Nanobody design against Bardet-Biedl syndrome 4

Our target is Bardet-Biedl syndrome 4, with this sequence: YIRKDYETCKAIIKEQLHETQGMCEYAVYVQALIMRLEGKIQHSLELFQSCAILNPQSSDNLKQVARSLFLLGKHKAAIEVYNEAARLNQKDWEISHNLGVCYIYTKDFRSVSAASAQ

Our starting binder is a nanobody, numbered sequentially rather than by an antibody scheme: DVQLVESGGGLVQPGGSLRLSCAYSGSIILINSLDWYRQAPGKERELVAGIGGRFLSPADSTNYADSVKGRFTISRDSAKNTVYLQMNSLKPEDTAVYYCNAGLKGEIYSKSYWGQGTQVTVSS

Backbone model:
């Protein structure tokens, strides 16, 4: 049984202690979800960005960055991040759906048609 | 990973101009700052100019070292994935290796990548 708090994980990550980075990435990810549920969208974005920098091959991390960007009204930036997430996991229908929503908000209906075909 | 390639350095007379280029590639979606640094022989590397924001927002977010304000201009061409440093009214004190740096800044974890550098020599 290992009790990890968010503050301990911040220190581990800043010291670049690679042996525990996977557990700390997960703790930061969960904290970012909590922040978003509490309406602290900008803070959630910053935490999800740290997860994405720690593990840049995770489409899940990029999906969460893009979702927080979308909720902040940064639709074009969200599209860019969703496109990268889709490149990493081409079978994730949620990404294609969210791209379509982003294109509607930017009034890019040609791209909406292409995203929906996926 | 991000790869950075600087070019445009060279030898120039005092009062002359040079334009440095830095082409960036790879995992660029997470880049949220692009900076020029320089290092003269026997001195510490110092920030010269920076551009960008927390997710490469509009290009009006720039900063400069006091020693280069009014003489140097940082800019970018996002279509070409290139950042530029226009250097005017060059002085011998500007002689250094100039490095491009891409920053991936998060609240808890940050990472940066460096180019190999390009030599600028200002001499009569």
């Amino acid at each position: 049984y290992i009790r990890k708090d968010y503050e301990t994980c911040k220190a581990i990550i800043k010291e670049q202690l690679h042996e525990t980075q996977g557990m700390c990435e997960y703790a930061v990810y969960v904290q970012a979800l909590i922040m978003r549920l509490e309406g602290k969208i900008q803070h959630s974005l910053e935490l999800f960005q740290s997860c994405a920098i720690l593990n840049p091959q995770s489409s899940d991390n990029l999906k969460q960055v893009a979702r927080s960007l979308f909720l902040l009204g940064k639709h074009k930036a969200a599209i860019e991040v969703y496109n990268e997430a889709a490149r990493l996991n081409q079978k994730d229908w949620e990404i294609s759906h969210n791209l379509g929503v982003c294109y509607i908000y930017t009034k890019d209906f040609r791209s909406v048609s292409a995203a929906s075909a996926q | 990973d991000v790869q950075l390639v600087e070019s445009g350095g060279g030898l120039v007379q005092p009062g002359g101009s040079l334009r440095l280029s830095c082409a960036y590639s790879g995992s660029i979606i997470l880049i949220n700052s692009l900076d020029w640094y320089r290092q003269a022989p026997g001195k510490e590397r110092e920030l010269v100019a920076g551009i960008g924001g927390r997710f490469l927002s509009p290009a009006d977010s720039t900063n400069y070292a006091d020693s280069v304000k009014g003489r140097f201009t940082i800019s970018r061409d996002s279509a070409k994935n290139t950042v530029y440093l226009q250097m005017n009214s060059l002085k011998p004190e500007d002689t250094a290796v100039y490095y491009c740096n891409a920053g991936l800044k998060g609240e808890i974890y940050s990472k940066s990548y460096w180019g190999q550098g390009t030599q600028v020599t200002v001499s009569s």

Every structure and every shift in binding here comes from computation, not from measurement.

Step 1. We begin with I29K in the binder's CDR1, where the isoleucine rests against E80, V81 and E84 of a target helix. The predicted interface after I29K is far less stable, and the variant cannot be placed reliably. A lysine beside two glutamates looks attractive on paper, but nonpolar contact probably matters more here than charge. We keep the starting sequence as the working design.

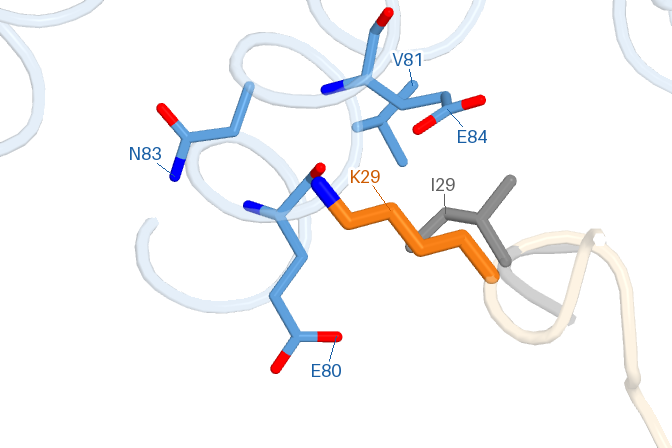
I29K is laid onto the earlier design's pose near target E80, V81 and E84, with the old side chain gray, the new one orange and target residues blue. Throughout, dashed lines are the polar contacts of just the one model drawn; the text goes by what most predictions agree on, which may be fewer bonds.

Step 2. Now we try I29L+K111D. Binder I29 has those same helix contacts, while K111 in CDR3 only grazes target I53. The pair is predicted to be unfavorable. No dependable pose emerges, so we cannot tell whether the different branching of leucine or the reversed charge is responsible. Both changes are dropped.

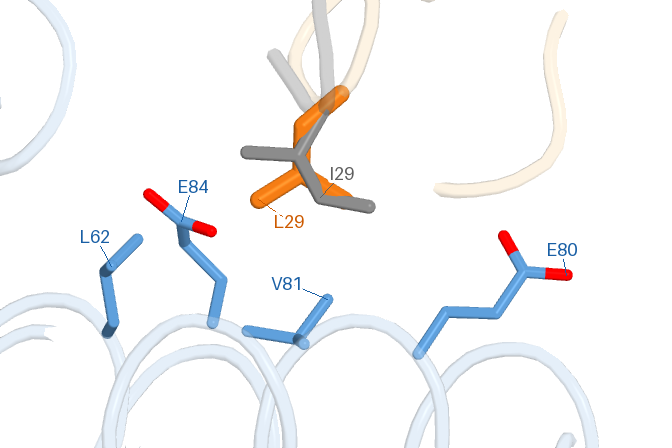
I29L is shown with target L62, E80, V81 and E84.

Step 3. In I29L+R54N, the second change falls in CDR2, where the binder's arginine forms a salt bridge with target E46 and a hydrogen bond to Q49. For predicted binding, this combination is detrimental. The leucine keeps target V81 and E84 but loses E80, and the asparagine merely brushes Q49, although binder E107 gains contact with target L47. Losing the salt bridge is a plausible cost, but leucine figures in step 2 as well and may share the blame. We take neither forward.

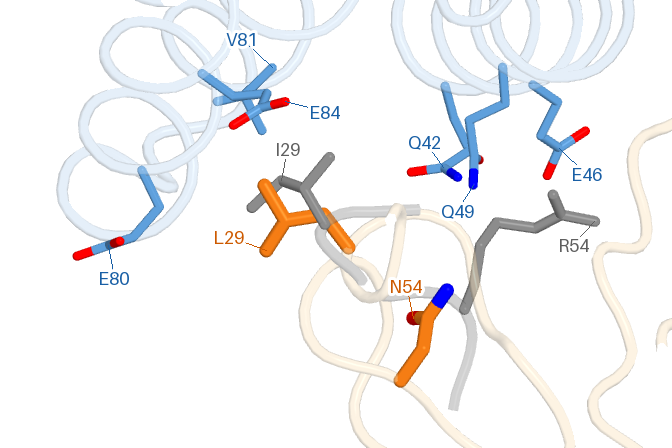
I29L+R54N is shown with target E46, Q49, E80, V81 and E84.

Step 4. G106Q alters a CDR3 glycine that lightly touches target S50 and I53. With glutamine in place, the binder is expected to bind far worse, and its position becomes uncertain. Glycine fits tight spaces and allows backbone angles that other residues resist, and either property could matter this close to the target helix. The glycine stays.

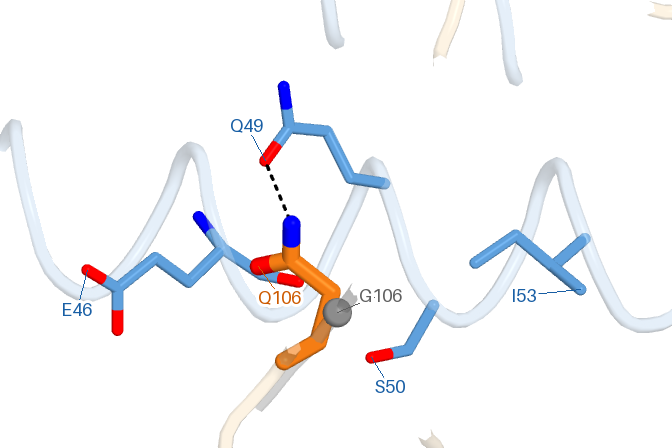
G106Q is shown with target E46, Q49, S50 and I53.

Step 5. Consider F55Y+Y109R. Binder F55 in CDR2 makes only glancing contact with target Q49 and V81. Y109 in CDR3 lies against target I13, I53 and L54, with a backbone hydrogen bond to S50. The modelled interface is about as stable as before. The new tyrosine reaches target L69 and hydrogen-bonds with Q49 and K74, while the arginine keeps I53, L54 and the S50 bond but loses I13. Binder R54 also finds target E80. Gains and losses may cancel, though it seems position 109 need not be aromatic. The working design is unchanged.

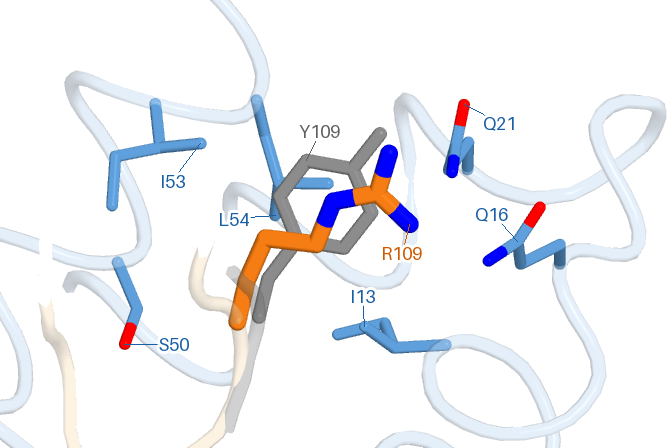
Y109R is shown with target I13, S50, I53 and L54.

Step 6. E107D+I108L changes two neighbors in CDR3. Binder E107 hydrogen-bonds to target H43 but sits near the like charge of E46, and I108 nestles among target K10, V28, L47 and S50. The prediction is essentially no effect. The aspartate loses the H43 bond and remains beside E46, while the leucine holds on to V28 and L47. Both retain their backbone hydrogen bonds to target S50, which may be why these conservative swaps are tolerated. We adopt neither.

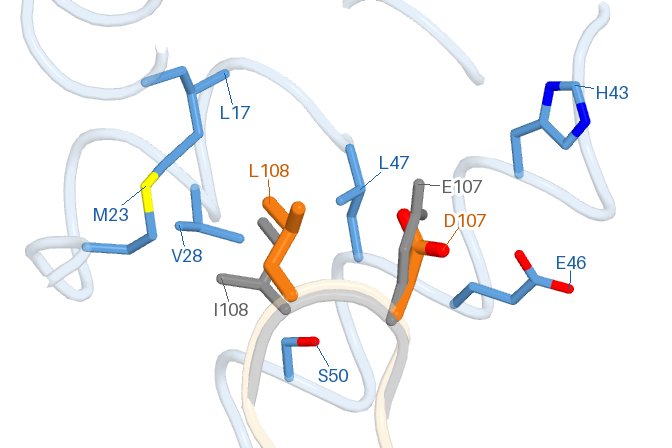
E107D+I108L is shown with target V28, H43, E46, L47 and S50.

Step 7. I28T concerns a CDR1 residue with no lasting contact with the target. For computed binding, it is about neutral. The threonine makes no steady contact either, which probably explains the result. Elsewhere, binder R54 pairs with target E80, and binder E107 gains a main-chain bond to target E46 and contact with L47, all without evident benefit. We retain I28.

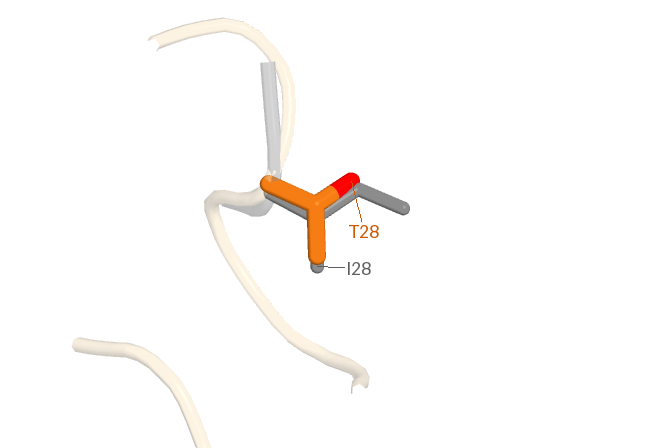
I28T is shown, with no target residue near enough to be drawn.

Step 8. Next comes I29V+G103N. Binder I29 still meets target E80, V81 and E84, whereas G103 in CDR3 has no regular partner on the target. With these changes, the nanobody is predicted to bind better. The valine touches only E84, and the asparagine stays clear of the target. Binder L30 loses target I53, and binder E107 picks up the contacts we saw in step 7. None of this explains the gain well. A smaller branched residue may ease the fit, or the asparagine may shape CDR3, but we cannot separate them. Both enter the working design.

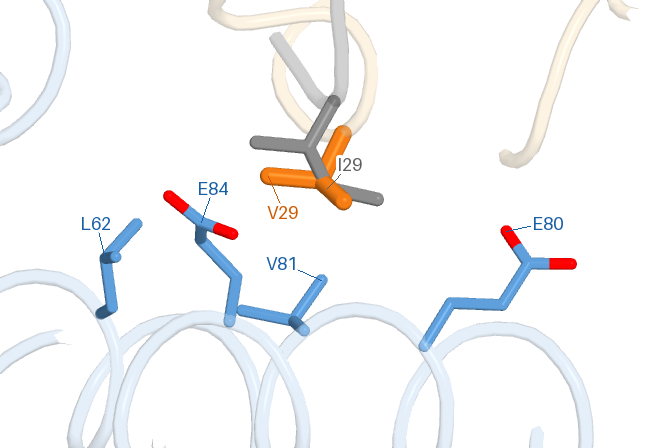
I29V is shown with target L62, E80, V81 and E84.

Step 9. We turn to L30K+Y109F. Binder L30 in CDR1 leans on target A52 and makes a backbone hydrogen bond to Q49, while Y109 covers target I13, I53 and L54. The computed interface is far less stable, with no trustworthy pose to inspect. Putting a charge against a nonpolar surface is one suspect, but removing the tyrosine hydroxyl could also contribute. We discard the pair.

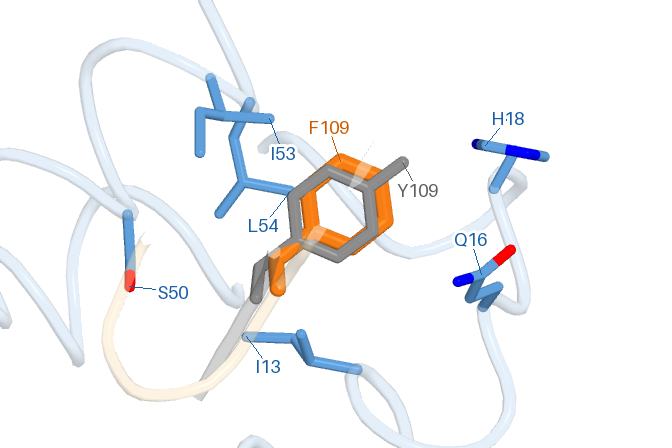
Y109F is shown with target I13, S50, I53 and L54.

Step 10. Y109N on its own replaces the ring that lies over target I13, I53 and L54 and whose backbone bonds to S50. The predicted effect is favorable. The asparagine gives up L54, keeps I13 and I53, and hydrogen-bonds to both the side chain and the backbone of target S50. A short, neutral amide can donate and accept hydrogen bonds, and that fit to the serine seems worth more than the ring. Because this change comes alone, it earns the credit, and we carry it forward.

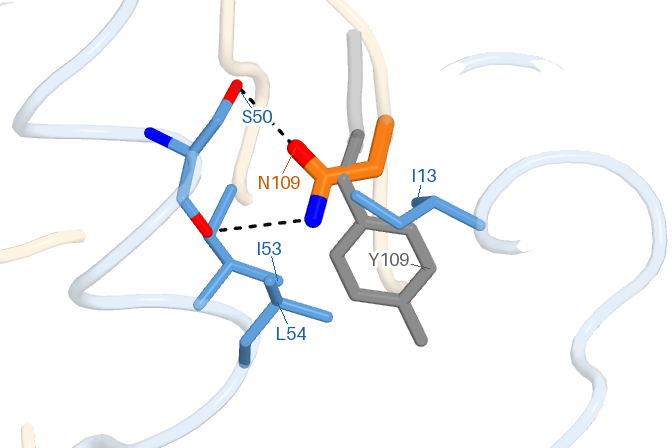
Y109N is shown with target I13, S50, I53 and L54.

Step 11. Now take F55Y+N109D. Binder F55 at this point rests on target V81, and N109 has its hydrogen bonds to target S50. For binding, the pair is predicted to be detrimental. The tyrosine moves to target L69, K74 and A77. The aspartate keeps I13, I53 and the bond to the serine side chain, but loses the bond to its backbone. A carboxylate cannot donate to a backbone carbonyl and is costly to bury, which could explain the decline, although the tyrosine may play a part. We keep F55 and N109.

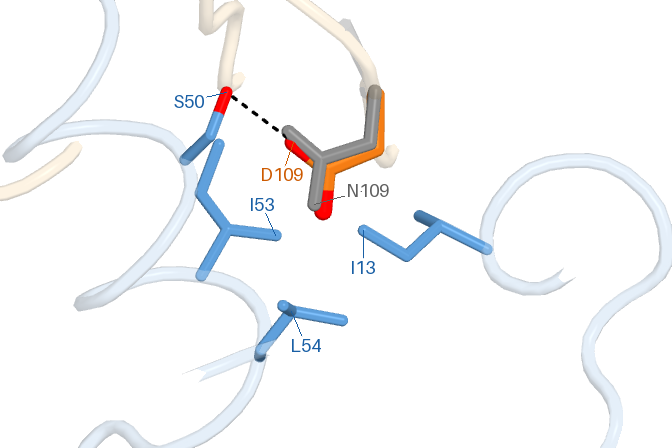
N109D is shown with target I13, S50, I53 and L54.

Step 12. L30H+F55V changes the binder's leucine beside target A52 and Q49, together with its phenylalanine on target V81. This variant is expected to bind worse. The histidine keeps the backbone bond to Q49 and lies along that residue, but leaves A52, and the valine has no steady partner. The likely cost is lost nonpolar contact at one site or both. Neither change is kept.

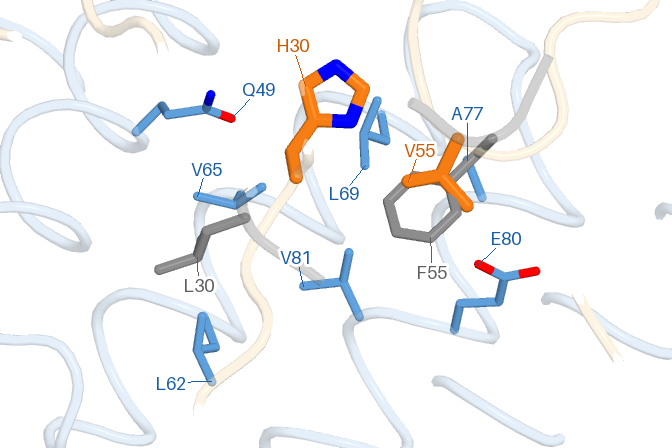
L30H+F55V is shown with target Q49, L62, L69, A77 and V81.

Step 13. In F55I+E107L we again replace the ring on target V81, along with the binder glutamate that bonds to target H43 and lies against E46 and L47. The modelled interface becomes more stable. The isoleucine settles against target A77 and E80. The leucine loses H43 but keeps E46, L47 and the backbone bonds to E46 and S50. Binder R54 forms a salt bridge with target E80 and binder L56 reaches target L69, while binder L30 loses its bond to Q49. Removing the negative charge beside E46, which the aspartate of step 6 preserved, is a plausible benefit, as is the refitting of CDR2. We cannot divide the credit, and both changes join the working design.

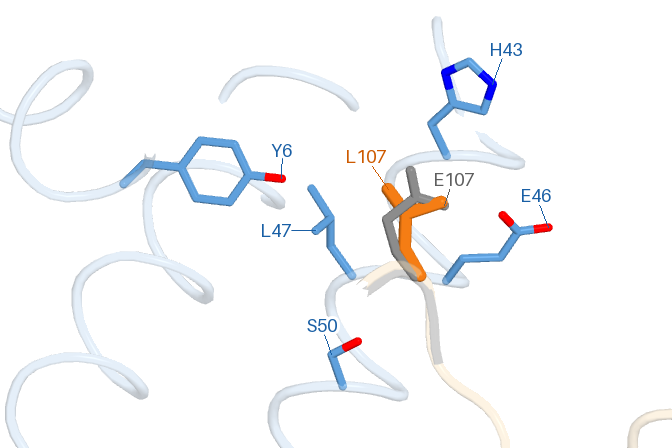
E107L is shown with target H43, E46, L47 and S50.

Step 14. With I55R+N109I we change the binder residue on target A77 and E80, and the amide bonded to target S50. The prediction is unfavorable. The arginine leaves its predecessor's site to hydrogen-bond with target Q49. The isoleucine at 109 touches target I13, S50, I53 and L54, but lacks the amide's hydrogen bonds. Binder I108 gains target Y6 and S50, and binder L30 regains its Q49 bond while losing L62. These added contacts apparently fail to repay what is lost, so we stay with I55 and N109.

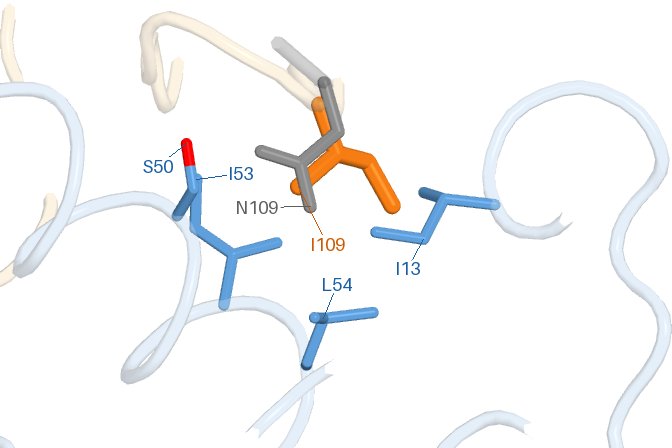
N109I is shown with target I13, S50, I53 and L54.

Step 15. K105L+G106T falls in CDR3, where both residues skim target Q49 and I53, and the glycine also skims E46 and S50. For predicted binding, this is strongly detrimental, and no convincing pose results. As in step 4, a side chain at 106 may crowd the helix or strain the loop, though losing the lysine could matter too. We set both changes aside.

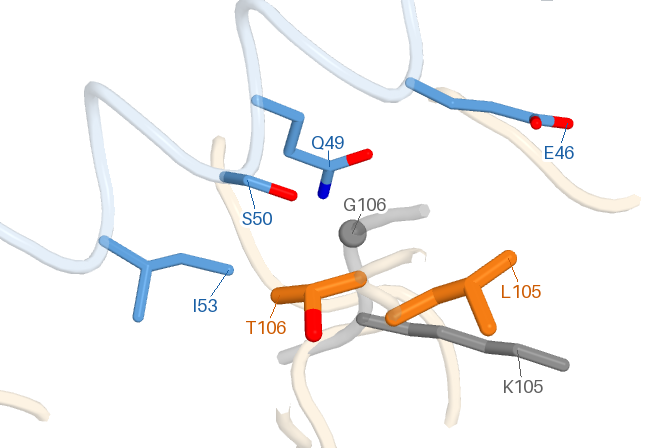
K105L+G106T is shown with target E46, Q49, S50 and I53.

Step 16. V29Y+L30I returns us to CDR1, where binder V29 touches target E84 and L30 sits against target A52 and L62. With this pair, the binder is predicted to bind worse. The tyrosine reaches target A52, L62, V65 and V81, while the isoleucine is left with Q49. The large ring seems to take over its neighbor's site, a rearrangement that may cost more than it brings. We keep V29 and L30.

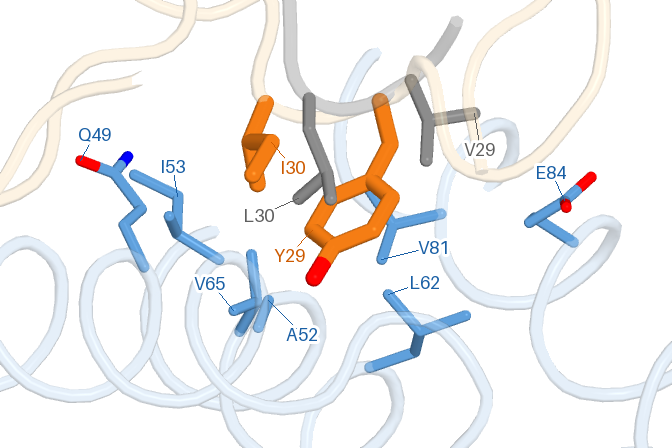
V29Y+L30I is shown with target Q49, A52, L62, V65, V81 and E84.

The best design overall is therefore the one from step 13, carrying I29V+F55I+G103N+E107L+Y109N. It is predicted to bind far better than the start, with moderate confidence in the modelled interface.

Here is its sequence: DVQLVESGGGLVQPGGSLRLSCAYSGSIVLINSLDWYRQAPGKERELVAGIGGRILSPADSTNYADSVKGRFTISRDSAKNTVYLQMNSLKPEDTAVYYCNANLKGLINSKSYWGQGTQVTVSS

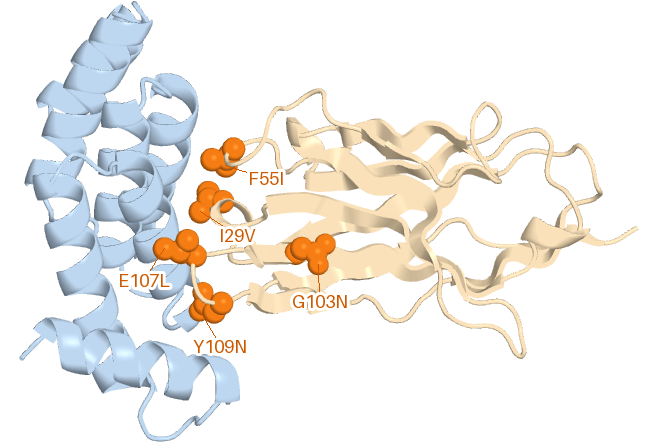
The whole final complex is shown with the target pale blue, the binder pale orange and the side chains that differ from the start as orange spheres.

So what does this target want? The predictions favor a CDR3 fastened to target S50 by the backbones of binder 107 and 108 and by a small neutral amide at 109, our best-isolated gain. Around these bonds they favor nonpolar side chains: leucine at 107 against target E46 and L47, and isoleucine or leucine at 108 against target V28. Binder L104 and K111 flank target I53, and glycine is favored at 106. Asparagine at 103 comes with a gain, but its role is unexplained.

In the other loops, the predictions favor a compact branched residue at binder 29 beside target E84, and leucine at 30 on target A52 and L62. CDR2 offers arginine at 54 for target E80, isoleucine at 55 for A77 and E80, and leucine at 56 for L69.

The clearest things to avoid are lysine at binder 29 and a side chain at 106. On the weaker evidence of paired changes, the predictions also disfavor leucine or tyrosine at 29, polar residues at 30, valine or arginine at 55, an acid next to target E46, and giving up the amide at 109.